# Antibody Fv variants against a cupin type-2 domain-containing protein

The target was a cupin type-2 domain-containing protein: MKVIHPQDAQFFMDGPEVCRQYIATEKITFGTSTLLPGQTGGTDPGHGEGHEIFYCSRGHVAVFNRDSEKYYELREGDILLIEEGEPHQISNIGTETAVITWSCAPHA

Starting Fv, numbered sequentially along each chain: VH: QVQLQESGPGLVKPSQTLSLTCSFSGFSSRNLAMNAGWIRQPSGKGLEWLAHIFLMDVKRYNPSLKSRLTISKDTSKNQVSLKITSVTAADTAVYFCAHGIVKKKRFDYWGQGTLVTVSS VL: DIQMTQSTSSLSASVGDRVTITCRASQSISKYLNWYQQKPGKAVKLLILYADVLQSGVPSRFSGSGSGTDYTLTISSLQQEDFATYFCQQDKSKPWTFGQGTKLEIK

Predicted structure:
Amino acid sequence: MKVIHPQDAQFFMDGPEVCRQYIATEKITFGTSTLLPGQTGGTDPGHGEGHEIFYCSRGHVAVFNRDSEKYYELREGDILLIEEGEPHQISNIGTETAVITWSCAPHA
Amino acid sequence: QVQLQESGPGLVKPSQTLSLTCSFSGFSSRNLAMNAGWIRQPSGKGLEWLAHIFLMDVKRYNPSLKSRLTISKDTSKNQVSLKITSVTAADTAVYFCAHGIVKKKRFDYWGQGTLVTVSS
Amino acid sequence: DIQMTQSTSSLSASVGDRVTITCRASQSISKYLNWYQQKPGKAVKLLILYADVLQSGVPSRFSGSGSGTDYTLTISSLQQEDFATYFCQQDKSKPWTFGQGTKLEIK
């Protein structure tokens, strides 16, 4: 087993979304995304061969599926299951910084 | 401007190992939201995906070629490399490298390609 | 493997024409379909991601549509710089595979 600290994560930007990938193996990914109040990420087409989860670690977000035209609100502690082929776009609809923890299995 | 440059041997003899290098410039290596990979196009034929390498060294290979392919990267040099062992005339192609700046794009930026001919 | 078929290998058109290029997958790819433009001596350019998401810097005359197995790229009013080869590519499952290409030529 291995402890991975935040300073050891791979940091990158995806538009306004601040991303930190902590784990990437053949079998699983794990990371976080951070959005300031009012920011909206790009549309993610999702994963053709896997599932993804979002865990709302902080704040209040809306996740939009443009295919179904449905919004899914996540407050701190909520989990969203994203199945194969489900597109999603995250908006911070709260007044504080939002943090979404994500994991995808398997790796793309 | 993001730029990719392939470098290869031009001519390789059958049974040898083909080595290719892709050099990246025009963006910060510290912010590489990286996947990078190799695609080839034999003369008069379609494009064939060969291999990809992701941010934390996760590698994916085309199953039909997997036993002969090795992809690697050197982040200090901003380079991604491909080796193909035991080449035959069927490996004659233009070889392209490509990468995505955003984690969900796999083939966003491409090099211009380098021709490799396998001949005696 | 998912096979991608572009039934037309070459298409002739004039500046100002509306052009449609088609692509068919051997099984459903759930809009995991990208379009690329290839010109001789130039880097390949990504035009459309996820069947219909136009990439930044791509002219609005380009559009994509489709679902399941059948996808199209449309150029609403063809310009001189649009003469190129166009490839579709599926991103649903590995190995990621490409269509054979459709060469768009001046009439």
């Amino acid at each position: 087993m291995k402890v991975i600290h935040p300073q050891d994560a791979q940091f990158f930007m995806d538009g306004p979304e601040v991303c930190r990938q902590y784990i990437a193996t053949e079998k699983i990914t794990f990371g976080t995304s951070t959005l300031l109040p009012g920011q909206t990420g790009g549309t993610d087409p999702g994963h053709g061969e896997g599932h993804e989860i979002f865990y709302c670690s902080r704040g209040h977000v809306a996740v939009f599926n443009r295919d179904s035209e449905k919004y899914y609100e996540l407050r701190e502690g909520d989990i969203l299951l994203i199945e194969e082929g489900e597109p999603h776009q995250i908006s911070n609809i709260g007044t504080e910084t939002a943090v979404i923890t994500w994991s995808c299995a398997p790796h793309a | 401007q993001v730029q990719l440059q392939e470098s290869g041997p031009g001519l390789v003899k059958p049974s040898q190992t083909l080595s290719l290098t892709c050099s990246f410039s025009g963006f910060s290596s510290r912010n590489l939201a990286m996947n990078a990979g190799w695609i080839r196009q034999p003369s008069g034929k379609g494009l064939e995906w060969l291999a990809h390498i992701f941010l934390m060294d996760v590698k994916r290979y085309n199953p039909s070629l997997k036993s002969r392919l090795t992809i690697s990267k050197d982040t200090s040099k901003n380079q991604v490399s491909l080796k193909i062992t035991s080449v035959t005339a069927a490996d004659t192609a233009v070889y392209f490298c490509a990468h995505g700046i955003v984690k969900k794009k796999r083939f966003d930026y491409w090099g211009q390609g380098t021709l490799v001919t396998v001949s005696s | 493997d998912i096979q991608m078929t572009q039934s037309t290998s070459s298409l002739s058109a004039s500046v100002g024409d509306r052009v449609t290029i088609t692509c068919r997958a051997s099984q459903s790819i759930s809009k995991y379909l990208n379009w690329y433009q290839q010109k001789p001596g130039k880097a390949v350019k990504l035009l459309i991601l996820y069947a219909d998401v136009l990439q930044s810097g791509v002219p609005s005359r380009f559009s994509g549509s489709g679902s399941g197995t059948d996808y199209t790229l449309t150029i609403s009013s063809l310009q001189q710089e649009d003469f190129a080869t166009y490839f579709c590519q599926q991103d649903k499952s590995k190995p990621w595979t490409f269509g054979q290409g459709t060469k768009l030529e001046i009439k």

All structures and binding outcomes here were computational predictions, and none was measured.

## 1. VH A33E/M56D/V58L

The first candidate, VH A33E/M56D/V58L, was strongly disfavored by the calculation relative to the starting template. In CDR-H2, M56 had rested against target Q10, Y22, I23 and A24, and V58 against target A24, T25, E26 and H107, while VH A33 had no consistent partner. The candidate could not be placed reliably. Burying aspartate against a partly nonpolar strand was a plausible cost, but no swap was isolated.

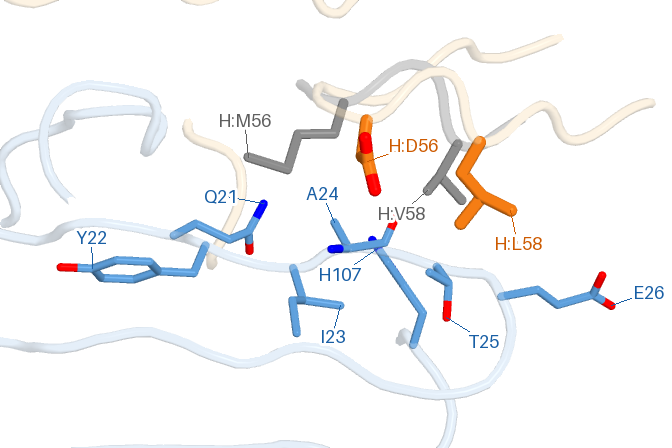
VH V58L and M56D near target Y22, I23, A24 and H107, with old side chains gray, new ones orange and target residues blue. Each close-up shows one of several predicted models, with close polar atoms joined by dashes; the description keeps to bonds found in a majority of the models.

## 2. VH K103Y with VL Y32N

Pairing VH K103Y with VL Y32N was expected to enhance affinity, and this candidate became the template. In CDR-H3, Y103 kept the lysine's contact with target F12 and added W102, aromatic neighbors that suit a ring. In CDR-L1, Y32 had lain along the target's P45–G48 loop and hydrogen-bonded to its backbone, whereas N32 only grazed P45. VH S29 and N31 also engaged target F11, while VL K92 lost target G48 and E84. Contact thus shifted toward VH, though neither swap could be credited alone.

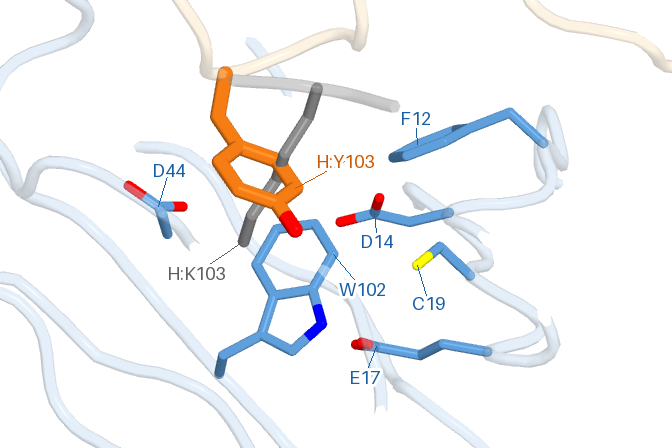
VH K103Y near target F12 and W102, with the old binder superimposed on the new pose.

## 3. VH R60M

VH R60M was expected to reduce affinity sharply. This CDR-H2 arginine had formed a salt bridge with target E26 and a hydrogen bond to the target's A108 backbone. A methionine side chain can supply neither, which probably explained why no dependable complex emerged.

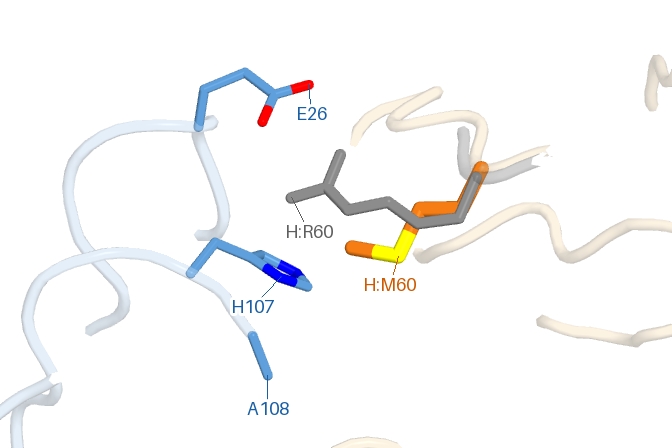
VH R60M overlaid on the template's pose, beside target E26, H107 and A108.

## 4. VH N31D/Y103K

The calculation disfavored VH N31D/Y103K. In CDR-H1, N31 had touched target F11 and hydrogen-bonded to the backbone of target Q7 and F11, but D31 held no lasting contact. VH K103 still reached target F12 and W102. Either the loosened CDR-H1 or the missing ring could have been responsible.

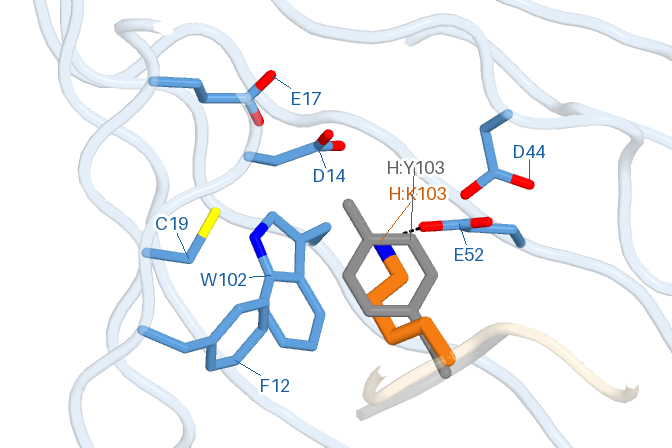
VH Y103K among target F12, D14, D44 and W102.

## 5. VH S29N/F54E

VH S29N/F54E was expected to hurt. VH position 29 stayed against target F11, while VH position 54, in CDR-H2, traded ring contact with target H107 for a hydrogen bond. Polar contacts appeared elsewhere, but VH N31 lost its backbone bond to target F11, and VH V102 left target F12. The polar gains apparently did not cover the losses.

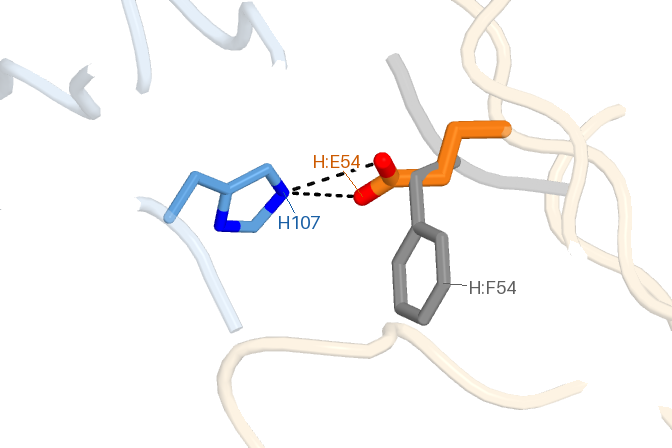
VH F54E beside target H107.

## 6. VH Y103W with VL D52S/K94L

Combining VH Y103W with VL D52S/K94L was expected to reduce affinity. Although larger, VH W103 kept target F12 but lost W102. In CDR-L2, serine gave up D52's salt bridge to target R66, and in CDR-L3, leucine dropped a marginal contact with target A108. The first two losses looked more costly but could not be separated.

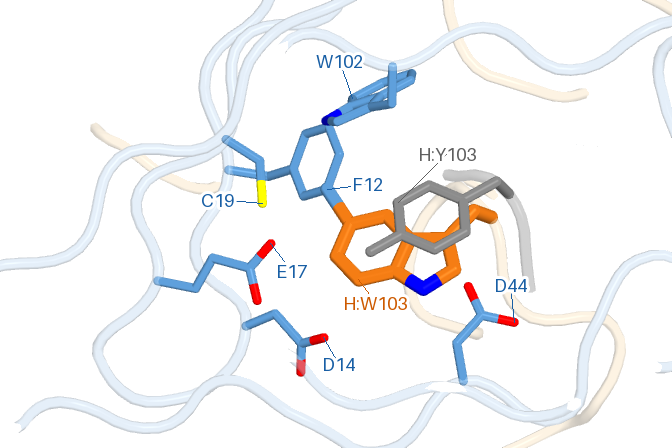
VH Y103W near target F12, D14 and W102.

## 7. VL D52W/K94Y

VL D52W/K94Y was heavily disfavored by the calculation. VL D52 had paired with target R66, while VL K94 had only brushed target A108. Replacing the salt-bridging acid with a bulky ring was the likelier problem, but there was no trustworthy structure to inspect.

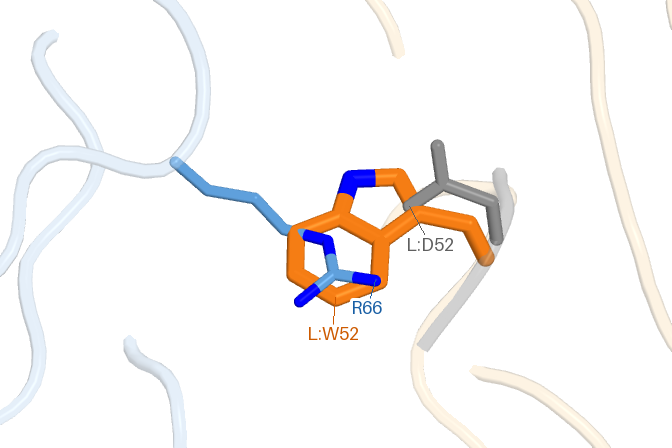
VL D52W overlaid on the template's pose, next to target R66.

## 8. VH V58N

The single swap VH V58N was expected to hurt badly. Valine had sat against target T25 and H107, and with asparagine the binding mode became uncertain. The two are similar in size, so the penalty probably came from shielding a polar amide from water.

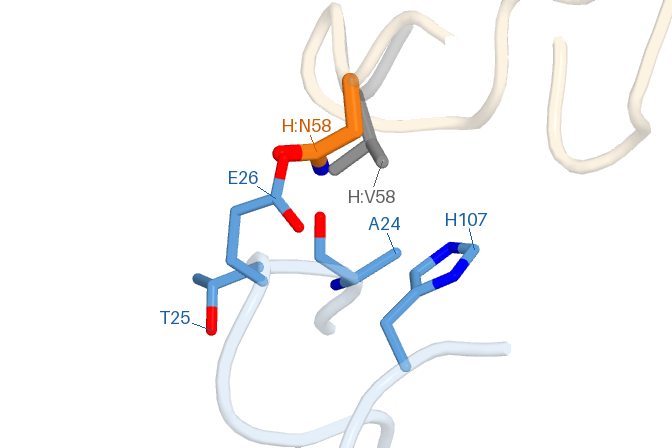
VH V58N superimposed on the template's pose, with target A24, T25, E26 and H107.

## 9. VH F54I/L55N/V58K

VH F54I/L55N/V58K was expected to reduce affinity by a large margin. In the template, VH F54 and V58 both met target H107, and VH L55 met target Q10 and Q21. No convincing arrangement was found for the candidate. Making this hydrophobic part of CDR-H2 polar may have repeated the previous candidate's problem.

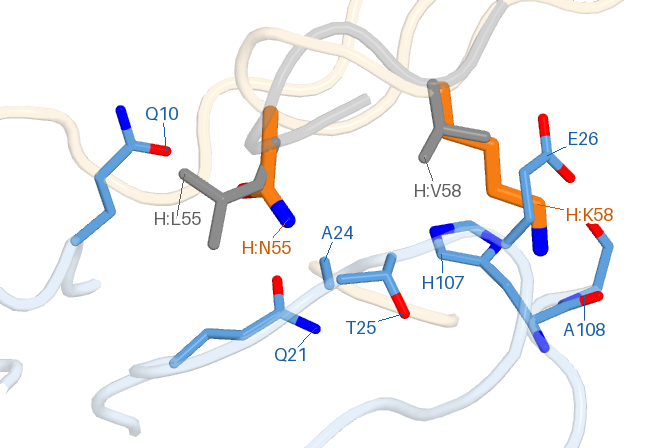
VH V58K and L55N overlaid on the template's pose, near target Q10, Q21, T25 and H107.

## 10. VH V58I

VH V58I was favored by the calculation and became the template. Isoleucine retained valine's contacts with target T25 and H107 and extended to A24 and E26. A slightly larger, still beta-branched hydrophobe seemed to fill this surface better. Leucine had appeared here only alongside other swaps, so its own fit remained unknown.

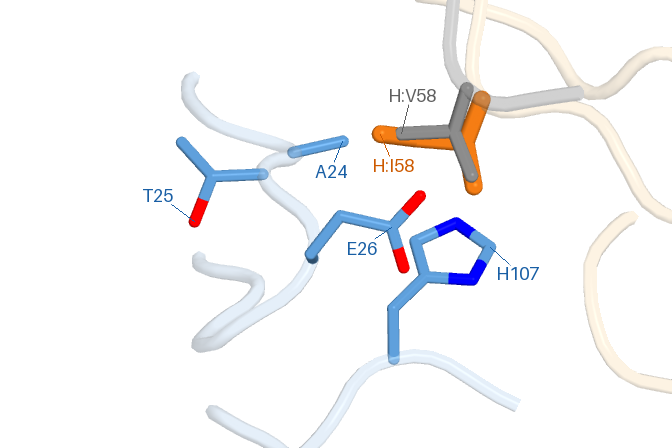
VH V58I against target A24, T25, E26 and H107.

## 11. VH Y103K with VL N32Y

Together, VH Y103K and VL N32Y were expected to reduce affinity greatly. In this template, VH Y103 hydrogen-bonded to target Q21 and contacted T29, W102 and H107. Lysine kept only W102 and added a salt bridge to target E52. VL Y32 regained the target's P45–G48 loop, but VH K104 lost its salt bridge to target D44. Either swap might have unsettled CDR-H3.

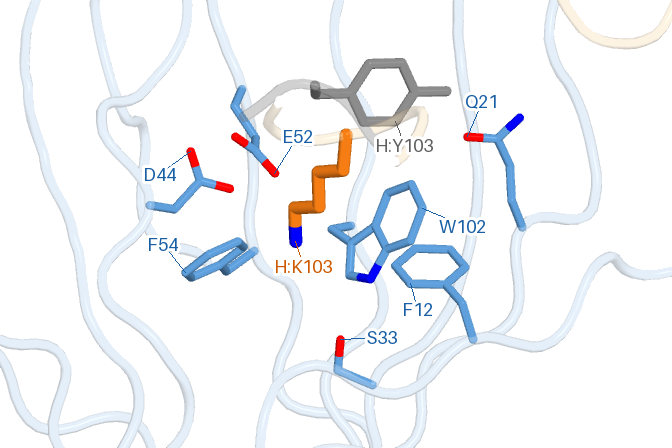
VH Y103K among target Q21, D44, E52 and W102.

## 12. VL N32Y

On its own, VL N32Y was strongly disfavored by the calculation, so the previous result need not have come from VH Y103K. Where asparagine had skimmed target P45, tyrosine covered P45–G48 and G85 and hydrogen-bonded to the backbone of P45, H47 and G85. Those local gains did not explain the outcome. However, VH I58, I101 and Y103 lost target E26, D14 and W102, respectively, suggesting that accommodating the ring compromised the fit of VH.

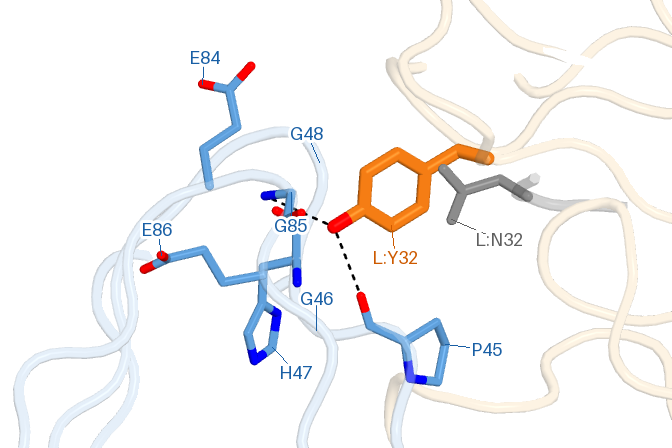
VL N32Y beside target P45, G46, H47, G48 and G85.

## 13. VH F54S/R60N

VH F54S/R60N was expected to hurt severely. It removed both the ring against target H107 and the arginine that bound target E26 and the H107–A108 backbone, and it yielded no reliable complex. As with VH R60M, losing the long, positive side chain may have been enough.

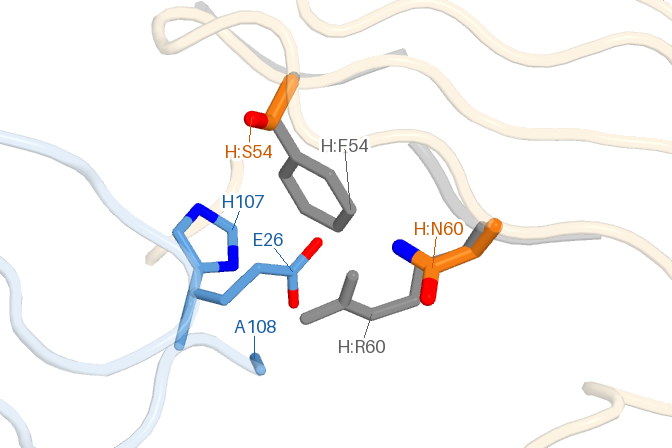
VH R60N and F54S overlaid on the template's pose, with target E26, H107 and A108.

## 14. VH N31K/L32Y/V102P

VH N31K/L32Y/V102P was expected to help and was carried forward as the template. In CDR-H1, L32 had made only glancing contact with target Q10 and F11, whereas Y32 lay across target F11, F12 and M13. VH position 31 stayed marginal, and VH P102 kept valine's contact with target F12. Nearby, VH Y103 gained a hydrogen bond to target H107 but lost W102. The new ring was the most visible gain, although proline may also have stiffened CDR-H3, and neither was tested alone.

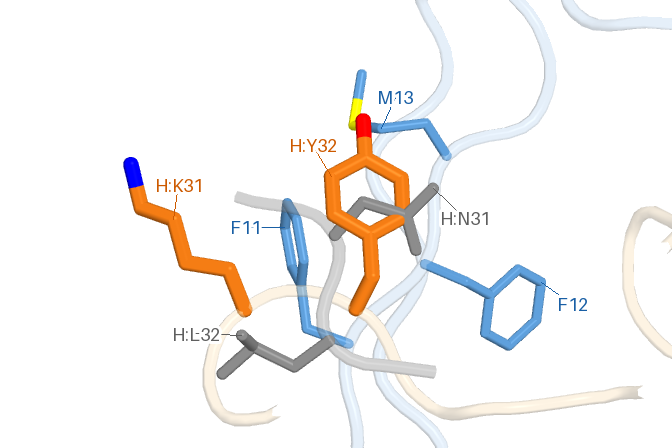
VH L32Y and N31K along target F11, F12 and M13.

## 15. VH Y32F/P102R

The calculation strongly disfavored VH Y32F/P102R. VH F32 kept target F12 but lost F11 and M13, while VH R102 stayed on target F12 and added a salt bridge to E17. Hydrogen bonds from VH A33 to target F11 and from VH Y103 to target Q21 disappeared. The missing hydroxyl or the long, flexible arginine may have shifted the loops.

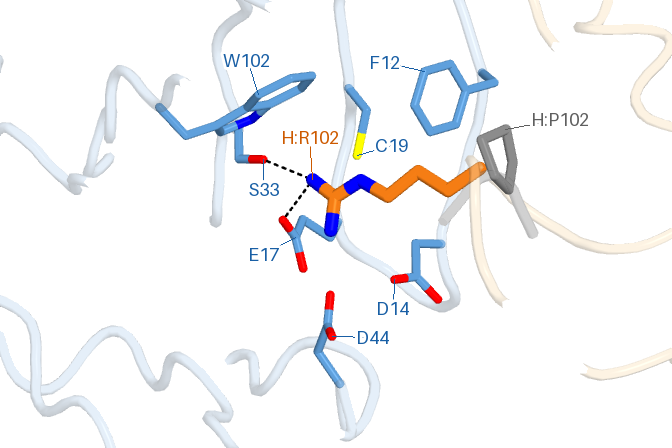
VH P102R near target F12, D14 and E17.

## The best design and what the predictions favored

Candidate 14 was best overall and was expected to enhance affinity greatly over the start. It carried VH N31K/L32Y/V58I/V102P/K103Y and VL Y32N.

Final sequence: VH: QVQLQESGPGLVKPSQTLSLTCSFSGFSSRKYAMNAGWIRQPSGKGLEWLAHIFLMDIKRYNPSLKSRLTISKDTSKNQVSLKITSVTAADTAVYFCAHGIPYKKRFDYWGQGTLVTVSS VL: DIQMTQSTSSLSASVGDRVTITCRASQSISKNLNWYQQKPGKAVKLLILYADVLQSGVPSRFSGSGSGTDYTLTISSLQQEDFATYFCQQDKSKPWTFGQGTKLEIK

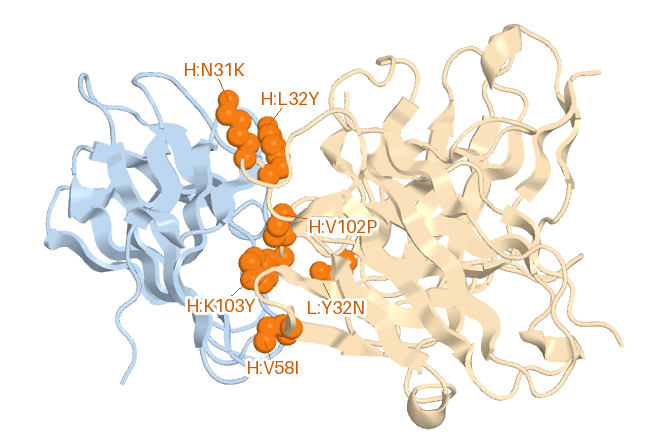
The final complex, with the target pale blue, the binder pale orange and side chains that differ from the start as orange spheres.

Single swaps gave the firmest lessons. The predictions favored a branched hydrophobe, preferably isoleucine, at VH 58, and arginine at VH 60 to meet target E26 and the C-terminal backbone. At VL 32 they favored a small asparagine over tyrosine, despite the ring's richer contacts.

Combined swaps suggested the rest: hydrophobic VH F54, L55 and M56 against target Q10, Q21–A24 and H107; VH Y32 and P102 along the target's F11–M13 strand; VH Y103 bonded to target Q21 and H107; and acidic VL D52 facing target R66. The predictions argued against making the CDR-H2 hydrophobes polar, removing the salt bridges to target E26 and R66, or adding VL contact at the expense of VH.